# Substitutions in a minibinder for a bdelloid 14-3-3 protein

The target, a 14-3-3 domain-containing protein from Bdelloidea: MTNKDEQVELAKLAEHAERYADMVAAMKSVVESNSELTNEERNLLSIAYKNVIGAHRSPWRTMSTIEQKAEGSERKRQMAKEYREKIENELKDTCQELLLWTSDESNIDNVNQHEEQQ

The starting binder, 63 residues long: SLIDKIGQIIKQIGDLIERIRRILNSGERDSIDRLIILMLVALIKLNLRFLRRYIRRYIRESN

Computed backbone of the complex, before any changes:
């Protein structure tokens, strides 16, 4: 059993536990191990990011609704706004990490994959 | 098979594009949707890099 196999299993456990940040981290480790991905591994990677998106969009909408309906309570509105912004910043950080990870300076995406012609 | 891998990647890219289309068609009132679209674009870029590798390999092995 390889470290890659352990990371794939960890990603499946994280999915069941609804810990999607852990799932993303596990699948990034699989990709960075410079091995050819199986269909299952590519699917798990896709699932991980789709779940991260969903896990932020849903509570974002909940906070947005609370913010809009905070009639007569400026403090309640402001707290909901700040929490909504916290959710946005978490997703923004994830997005920036993903963009950087997929950009030209990645060892996995630009150098190793383009030169690995077997 | 290599064709199966290429086909799966193409299907995943198509799914990502459709998700972007749904966000754009639902309106643009949520600020979080811009971040989601950027993430979906990044995922498309990642899948295109996988696709390029397998297409190059397919062309090489076809000769």
């Amino acid at each position: 059993m390889t470290n890659k196999d352990e990371q794939v299993e960890l990603a499946k456990l994280a999915e069941h536990a609804e810990r999607y940040a852990d799932m993303v981290a596990a699948m990034k480790s699989v990709v960075e191990s410079n091995s050819e991905l199986t269909n299952e591994e590519r699917n798990l990677l896709s699932i991980a990011y789709k779940n991260v998106i969903g896990a932020h969009r849903s509570p974002w909408r909940t906070m947005s609704t609370i913010e809009q309906k905070a009639e007569g309570s400026e403090r309640k509105r402001q707290m909901a706004k700040e929490y909504r912004e916290k959710i946005e910043n978490e997703l923004k950080d994830t997005c920036q990490e993903l963009l950087l990870w997929t950009s030209d300076e990645s060892n996995i995406d630009n150098v190793n994959q383009h030169e690995e012609q077997q | 098979s290599l064709i199966d891998k290429i086909g799966q990647i193409i299907k995943q890219i198509g799914d990502l594009i459709e998700r972007i289309r749904r966000i754009l068609n639902s309106g643009e009132r949520d600020s979080i949707d811009r971040l989601i679209i950027l993430m979906l674009v990044a995922l498309i870029k990642l899948n295109l890099r996988f696709l390029r590798r397998y297409i190059r390999r397919y062309i090489r092995e076809s000769n």

The site is mostly helical. Target Leu45, Tyr49, Ile53, Trp60, Leu91, Cys95 and Leu98 form a largely nonpolar surface, bordered by polar and charged residues such as Asn39, Arg42, Ser46, Lys50, Arg57 and Glu88. The binder has two helices joined by a loop.

All structures and binding outcomes here come from computational prediction, and none is measured. Each trial alters the parent sequence, meaning the best binder so far, and is compared with it.

## Trial 1: methionine in place of Gln12, alanine in place of Leu43

What happens when helix 1 loses an amide and helix 2 loses bulk? Computed binding goes down sharply, and the starting design remains the parent sequence. Binder Leu43 rests against target Tyr49 and Leu98, whereas alanine reaches only Tyr49. Position 12 makes glancing contact either way. The binder shifts and loses salt bridges to target Glu36 and Arg61. Poorer nonpolar packing is a plausible cause, though neither substitution is tested alone.

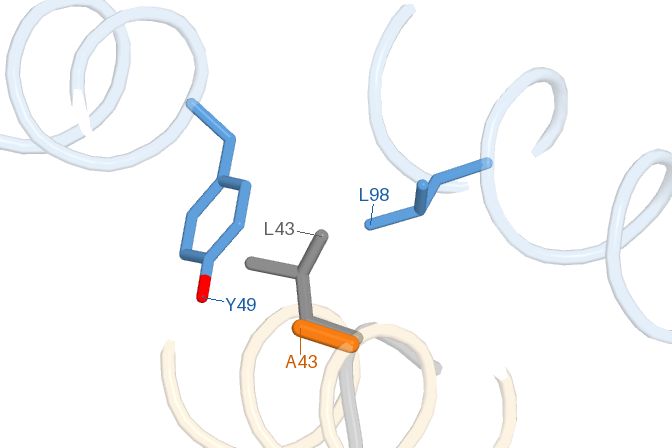
Alanine (orange) in place of Leu43 (gray), with target Tyr49 and Leu98 in blue. Only one of the repeated predictions is pictured each time, with dashes for its possible hydrogen bonds; some don't hold up in repeat predictions, and the text doesn't count them.

## Trial 2: tyrosine in place of Asp4, asparagine in place of Ser31

How do larger residues near the start of each helix fare? The predicted effect is negative, and both are dropped. Binder Ser31 hydrogen-bonds to target Glu88, which asparagine only brushes, while either residue at position 4 grazes target Asn39. The missing hydrogen bond may contribute to the decline.

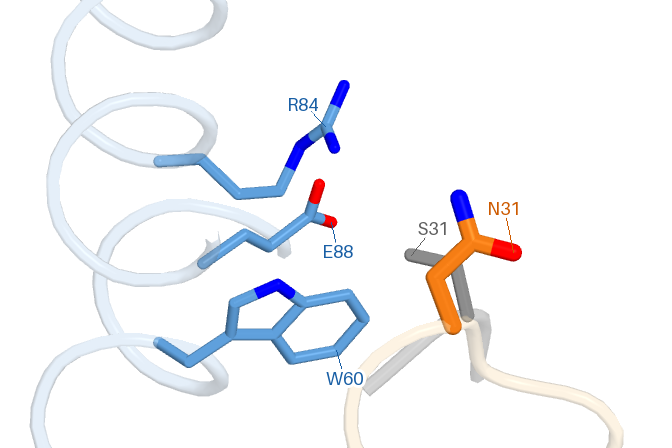
Asparagine in place of Ser31, with target Trp60, Arg84 and Glu88.

## Trial 3: lysine in place of Arg19, alanine in place of Arg53

What follows from replacing an arginine on each helix? The pair is computed to be unfavorable and is set aside. Binder Lys19 lies against target Lys50, as the arginine does, and position 53 has only faint contacts before and after. These contacts do not explain the result.

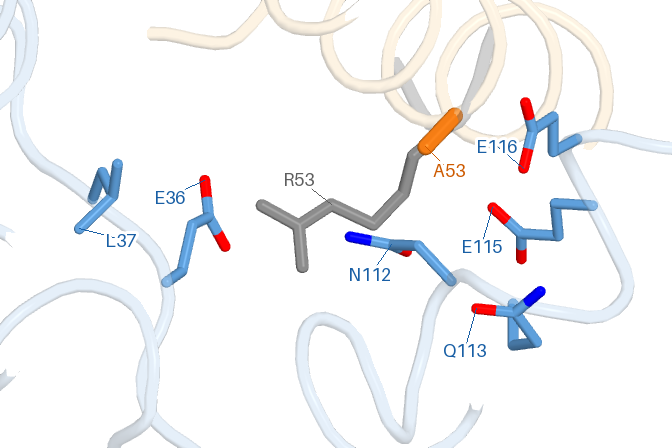
Alanine in place of Arg53, with target Glu36, Leu37, Asn112 and Glu116.

## Trial 4: methionine in place of Lys5, leucine in place of Gln8

Does a more hydrophobic helix 1 make a difference? Computed binding is about level, so the parent sequence stays. Methionine gives up the salt bridge to target Glu36, and leucine the hydrogen bonds to target Asn39 and Arg42. New contacts, including a salt bridge from binder Arg53 to target Asp109, may compensate.

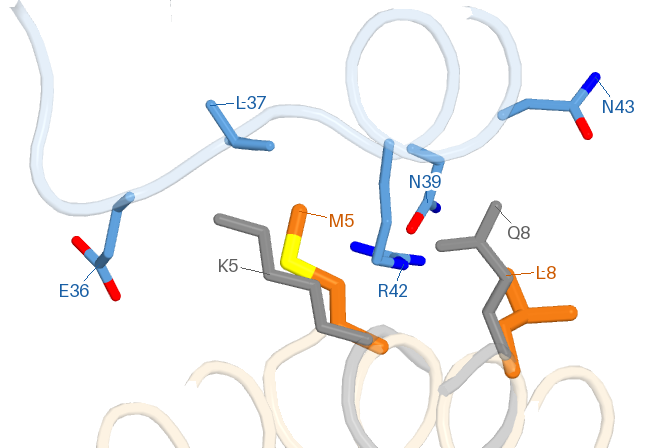
Methionine in place of Lys5 and leucine in place of Gln8, with target Glu36, Asn39 and Arg42.

## Trial 5: arginine in place of Met39, glutamine in place of Arg56

What if helix 2 gains one charge and loses another? The predicted effect is strongly negative, and the variant, which cannot be placed reliably on the target, is discarded. In the parent sequence, Met39 nestles among target Ile53, Leu91, Thr94, Cys95 and Leu98, while binder Arg56 has no lasting contact. The cost of burying a charge makes position 39 the likelier cause.

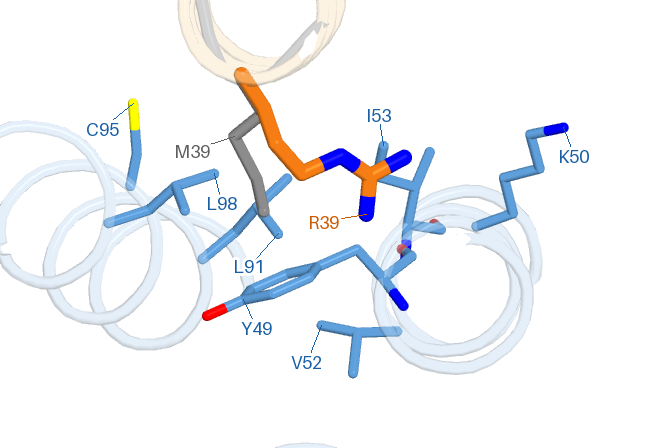
Arginine in place of Met39, overlaid on the parent's pose, with target Tyr49, Ile53, Leu91, Cys95 and Leu98.

## Trial 6: threonine in place of Arg49

How does a short, uncharged residue do here? It is computed to be roughly neutral and is not kept. Arginine forms a salt bridge with target Asp109 and a hydrogen bond to the backbone of target Thr102. Threonine leans on target Ile108 instead, suggesting that those polar links are replaceable.

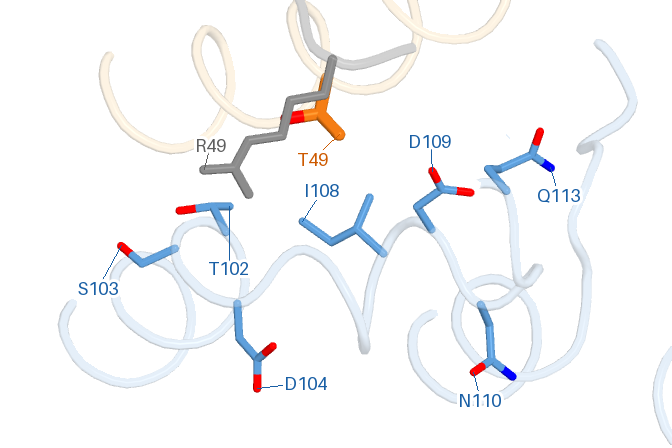
Threonine in place of Arg49, with target Thr102, Ile108 and Asp109.

## Trial 7: valine in place of Phe50

What does removing an aromatic ring from helix 2 do? Computed binding goes up, and Val50 enters the parent sequence. Phenylalanine touches target Leu37 and Arg42, and valine keeps only Arg42. Elsewhere, binder Leu16 meets target Lys50, and binder Lys5 leaves target Glu36 and Arg42 for Asn39. The smaller side chain may let the helices settle more comfortably.

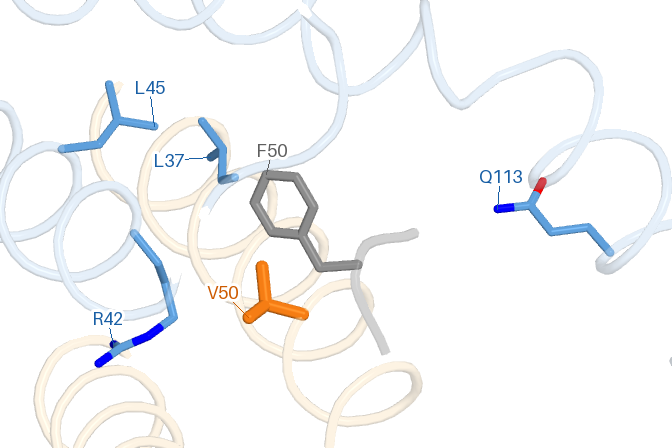
Valine in place of Phe50, with target Leu37, Arg42 and Leu45.

## Trial 8: aspartate in place of Lys5, valine in place of Ile9

How does helix 1 take a reversed charge and a shorter branched residue? The predicted effect is negative, so the parent sequence stands. Binder Asp5 hydrogen-bonds to target Asn39, which lysine simply touches, and valine still meets target Arg42. However, binder Asn47 and Arg53 lose hydrogen bonds to target Ser46 and the Leu37 backbone, respectively. Reduced bulk at position 9 could disturb the fit, but the pairing leaves this uncertain.

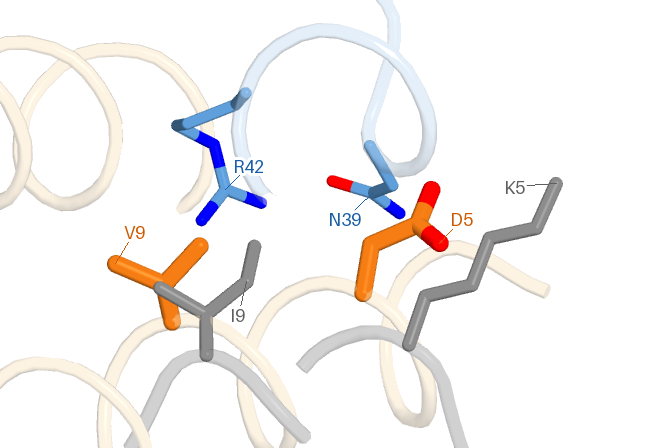
Valine in place of Ile9 and aspartate in place of Lys5, with target Asn39 and Arg42.

## Trial 9: alanine in place of Ile9

What if position 9 alone shrinks to a methyl group? Computed binding goes down steeply, and isoleucine is retained. Alanine loses the contact with target Arg42, the binder moves, and its Lys5 and Gln8 lose interactions with target Asn39. Isoleucine seems to brace helix 1, which would also fit the valine result.

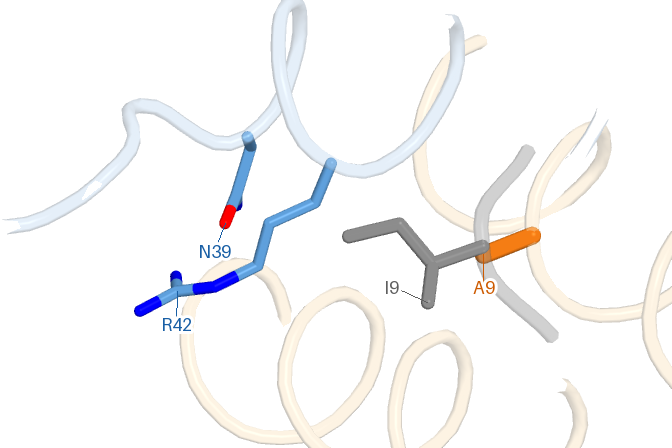
Alanine in place of Ile9, with target Asn39 and Arg42.

## Trial 10: glycine in place of Leu40, aspartate in place of Leu46

What comes of exchanging these two leucines on helix 2? The change is computed to be highly unfavorable and is rejected, with no dependable bound arrangement emerging. In the parent sequence, Leu40 covers target Ile53, and Leu46 meets target Leu37, Arg42, Leu45 and Thr102. Glycine removes packing and tends to weaken helices, while aspartate brings charge to a partly oily patch. Either could be responsible.

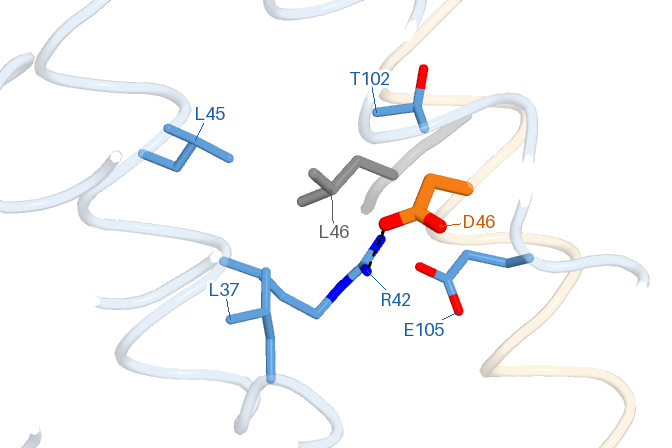
Aspartate in place of Leu46, with target Leu37, Arg42, Leu45 and Thr102.

## Trial 11: isoleucine in place of both Leu35 and Leu46

Does branching matter when size stays the same? The predicted effect is positive, and both isoleucines are carried forward. Binder position 35 extends its contact from target Lys92 to Glu88, Leu91 and Cys95 as well, while position 46 narrows to target Leu45 and Thr102. Binder Ile36 also reaches target Leu91. A closer fit there may explain the gain, although neither substitution is isolated.

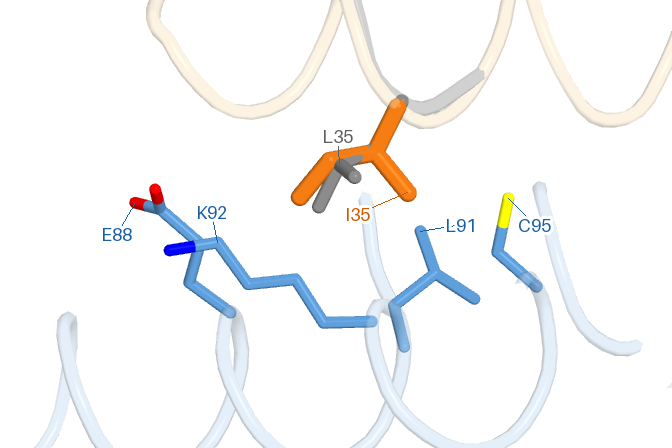
Isoleucine in place of Leu35, with target Glu88, Leu91, Lys92 and Cys95.

## Trial 12: phenylalanine in place of Leu40, arginine in place of Lys45

What do larger residues of similar character bring to helix 2? Computed binding hardly moves, and neither is adopted. Phenylalanine sits against target Ile53 just as leucine does. Arginine keeps lysine's contact with target Thr102 but lacks its salt bridge to target Glu105. The added bulk finds no new partners.

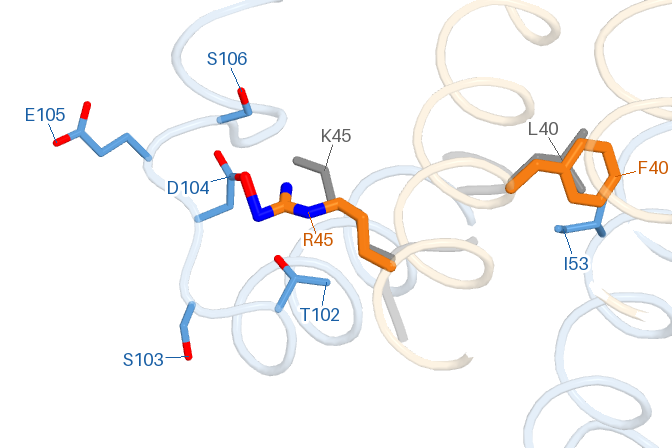
Arginine in place of Lys45 and phenylalanine in place of Leu40, with target Ile53, Thr102 and Glu105.

## Trial 13: phenylalanine in place of Ile32

How does an aromatic ring fare early in helix 2? It is computed to be very unfavorable, so isoleucine stays. Binder Ile32 fits among target His56, Arg57, Trp60 and Leu91. The ring keeps these and adds Ile53, but binder Leu16 and Arg19 leave target Lys50, and binder Asp30 loses its salt bridge to target Arg61. The ring may act as a wedge, prying other contacts apart.

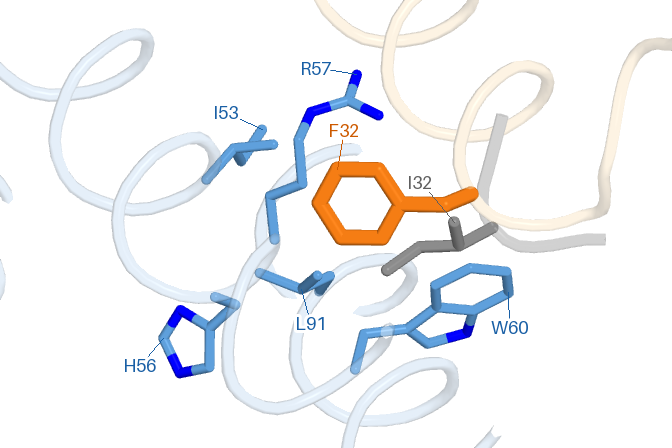
Phenylalanine in place of Ile32, with target Ile53, His56, Arg57, Trp60 and Leu91.

## Trial 14: glutamate in place of Gln8

What happens when this helix 1 amide becomes an acid? The predicted effect is negligible, leaving the parent sequence unchanged. Glutamate hydrogen-bonds to target Asn39, which glutamine only skims in this comparison, while binder Ile36 loses touch with target Leu91. The gain and loss may cancel.

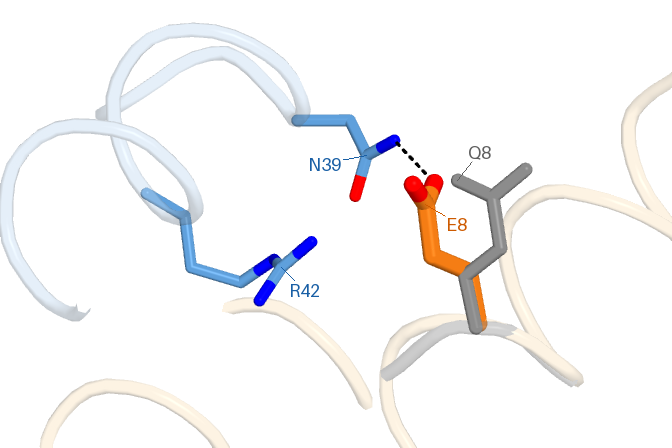
Glutamate in place of Gln8, with target Asn39 and Arg42.

## Trial 15: aspartate in place of Lys5, glutamate in place of Gln12

What do two added acids on helix 1 do? Computed binding goes up, and both join the parent sequence. Binder Asp5 adds a hydrogen bond to the contact with target Asn39. Binder Gln12 hydrogen-bonds to target Arg42, Asn43 and Ser46; glutamate keeps the Ser46 bond and forms a salt bridge with target Lys50. Negative charge plausibly suits this basic stretch. Since Asp5 also appears in the unfavorable pair of trial 8, its own contribution is unclear.

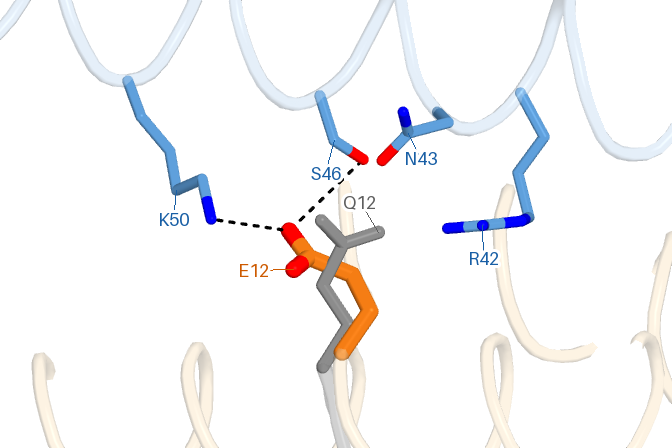
Glutamate in place of Gln12, with target Arg42, Asn43, Ser46 and Lys50.

## Trial 16: tyrosine in place of Asp15, aspartate in place of Glu28

What about a ring on helix 1 with a shorter acid in the loop? The pair is computed to be about neutral and is not retained. Tyrosine trades a salt bridge with target Lys50 for packing, and binder Arg19 moves away from that like charge. Binder Asp28 turns a faint contact with target Arg61 into a salt bridge, perhaps balancing the exchange.

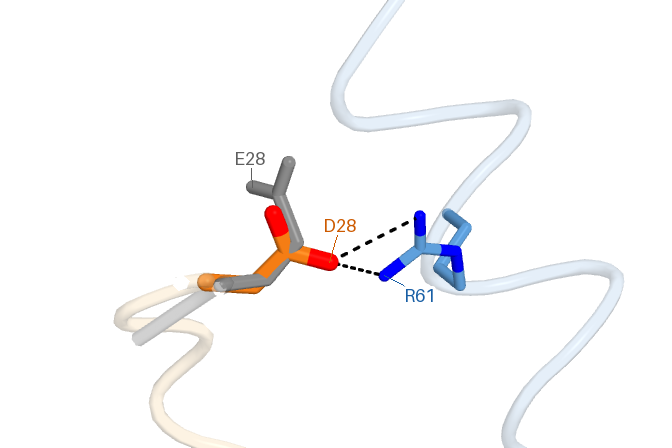
Aspartate in place of Glu28, with target Arg61.

## Trial 17: arginine in place of Glu12, proline in place of Arg53

How does a charge reversal on helix 1 combine with proline on helix 2? Computed binding goes far down, and both are discarded. Binder Arg12 forfeits the salt bridge to target Lys50 and sits near the positive target Arg42. Proline loses contact with target Glu36 and the hydrogen bond to the Leu37 backbone, and it can also distort a helix. Both substitutions may contribute.

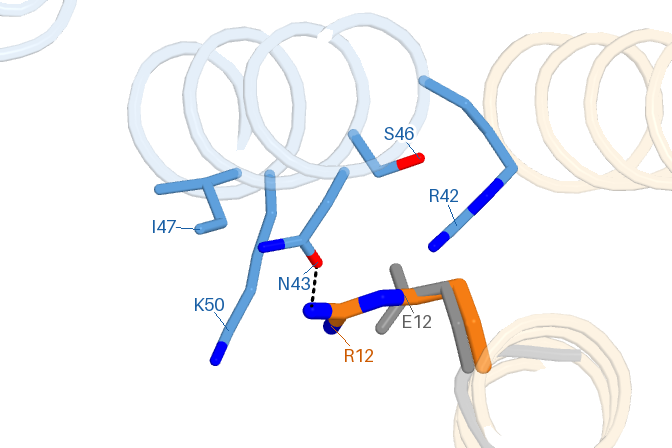
Arginine in place of Glu12, with target Arg42, Asn43, Ser46 and Lys50.

## Trial 18: lysine in place of Ile36

What does a long, charged side chain do at this helix 2 position? The predicted effect is negative, and isoleucine remains. Binder Ile36 lies against target Ile53, Arg57 and Leu91. Lysine keeps Ile53 but brings its charge near target Arg57. Repulsion is a likely explanation, and neighboring contacts made by binder Asp30, Ile32 and Ile35 also lapse.

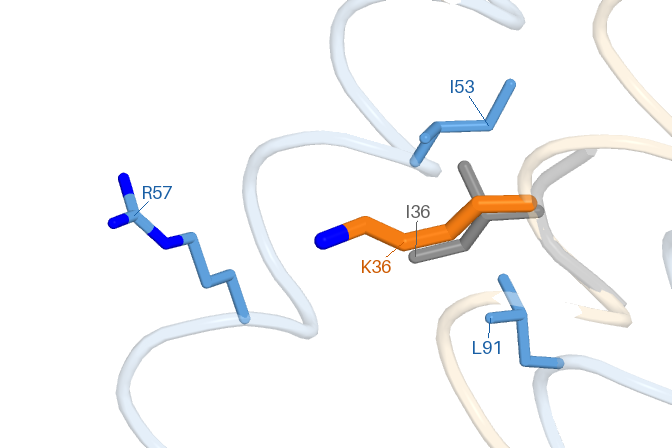
Lysine in place of Ile36, with target Ile53, Arg57 and Leu91.

## Trial 19: phenylalanine in place of Tyr54

Does this hydroxyl on helix 2 matter? Computed binding is essentially unchanged, and the parent sequence keeps tyrosine. Phenylalanine loses the hydrogen bond to the backbone of target Asn39 but still rests against that residue, so the hydroxyl appears dispensable.

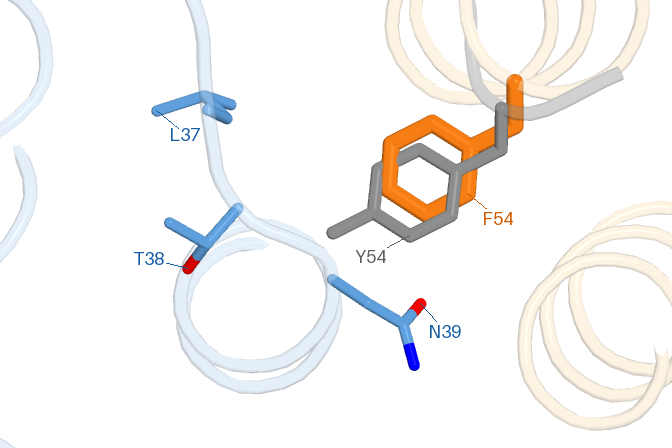
Phenylalanine in place of Tyr54, with target Leu37, Thr38 and Asn39.

## The resulting design

The best design overall: SLIDDIGQIIKEIGDLIERIRRILNSGERDSIDRIIILMLVALIKINLRVLRRYIRRYIRESN

It carries Asp5, Glu12, Ile35, Ile46 and Val50. Its computed binding is far better than that of the start, and its interface is predicted with confidence.

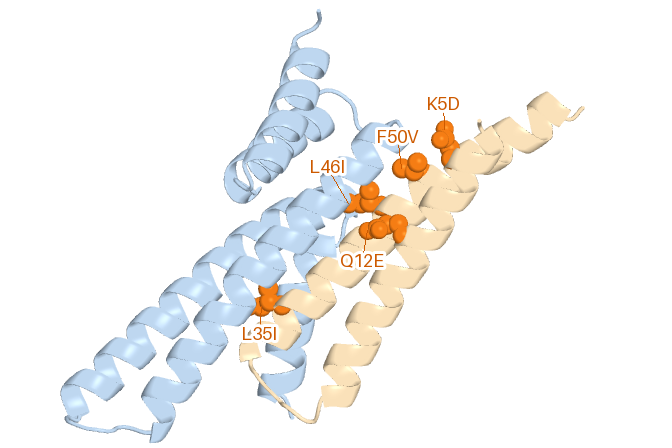
The final complex, with the target pale blue, the binder pale orange and side chains that differ from the start as orange spheres.

## What this target wants from a binder

The predictions favor a nonpolar face on helix 2. Binder Ile32, Ile35, Ile36, Met39, Leu40, Leu43 and Ile46 cover the surface around target Leu45, Tyr49, Ile53, Trp60, Leu91 and Leu98. Fit appears to count for more than bulk, since isoleucine at 32 and valine at 50 each outperform phenylalanine. Lysine at 36 is disfavored, as are the paired substitutions that put charge at 39 or 46 or very small residues at 40 or 43.

On helix 1, the predictions favor isoleucine at 9 against target Arg42, and acids together at 5 and 12, facing target Asn39, Ser46 and Lys50. They argue against shrinking position 9, or combining arginine at 12 with proline at 53. Keeping binder Ser31 beside target Glu88 looks prudent, though that evidence also comes from a pair. Binder positions 8, 15, 28, 49 and 54 change with little predicted effect in the variants tried, and seem to offer the most freedom.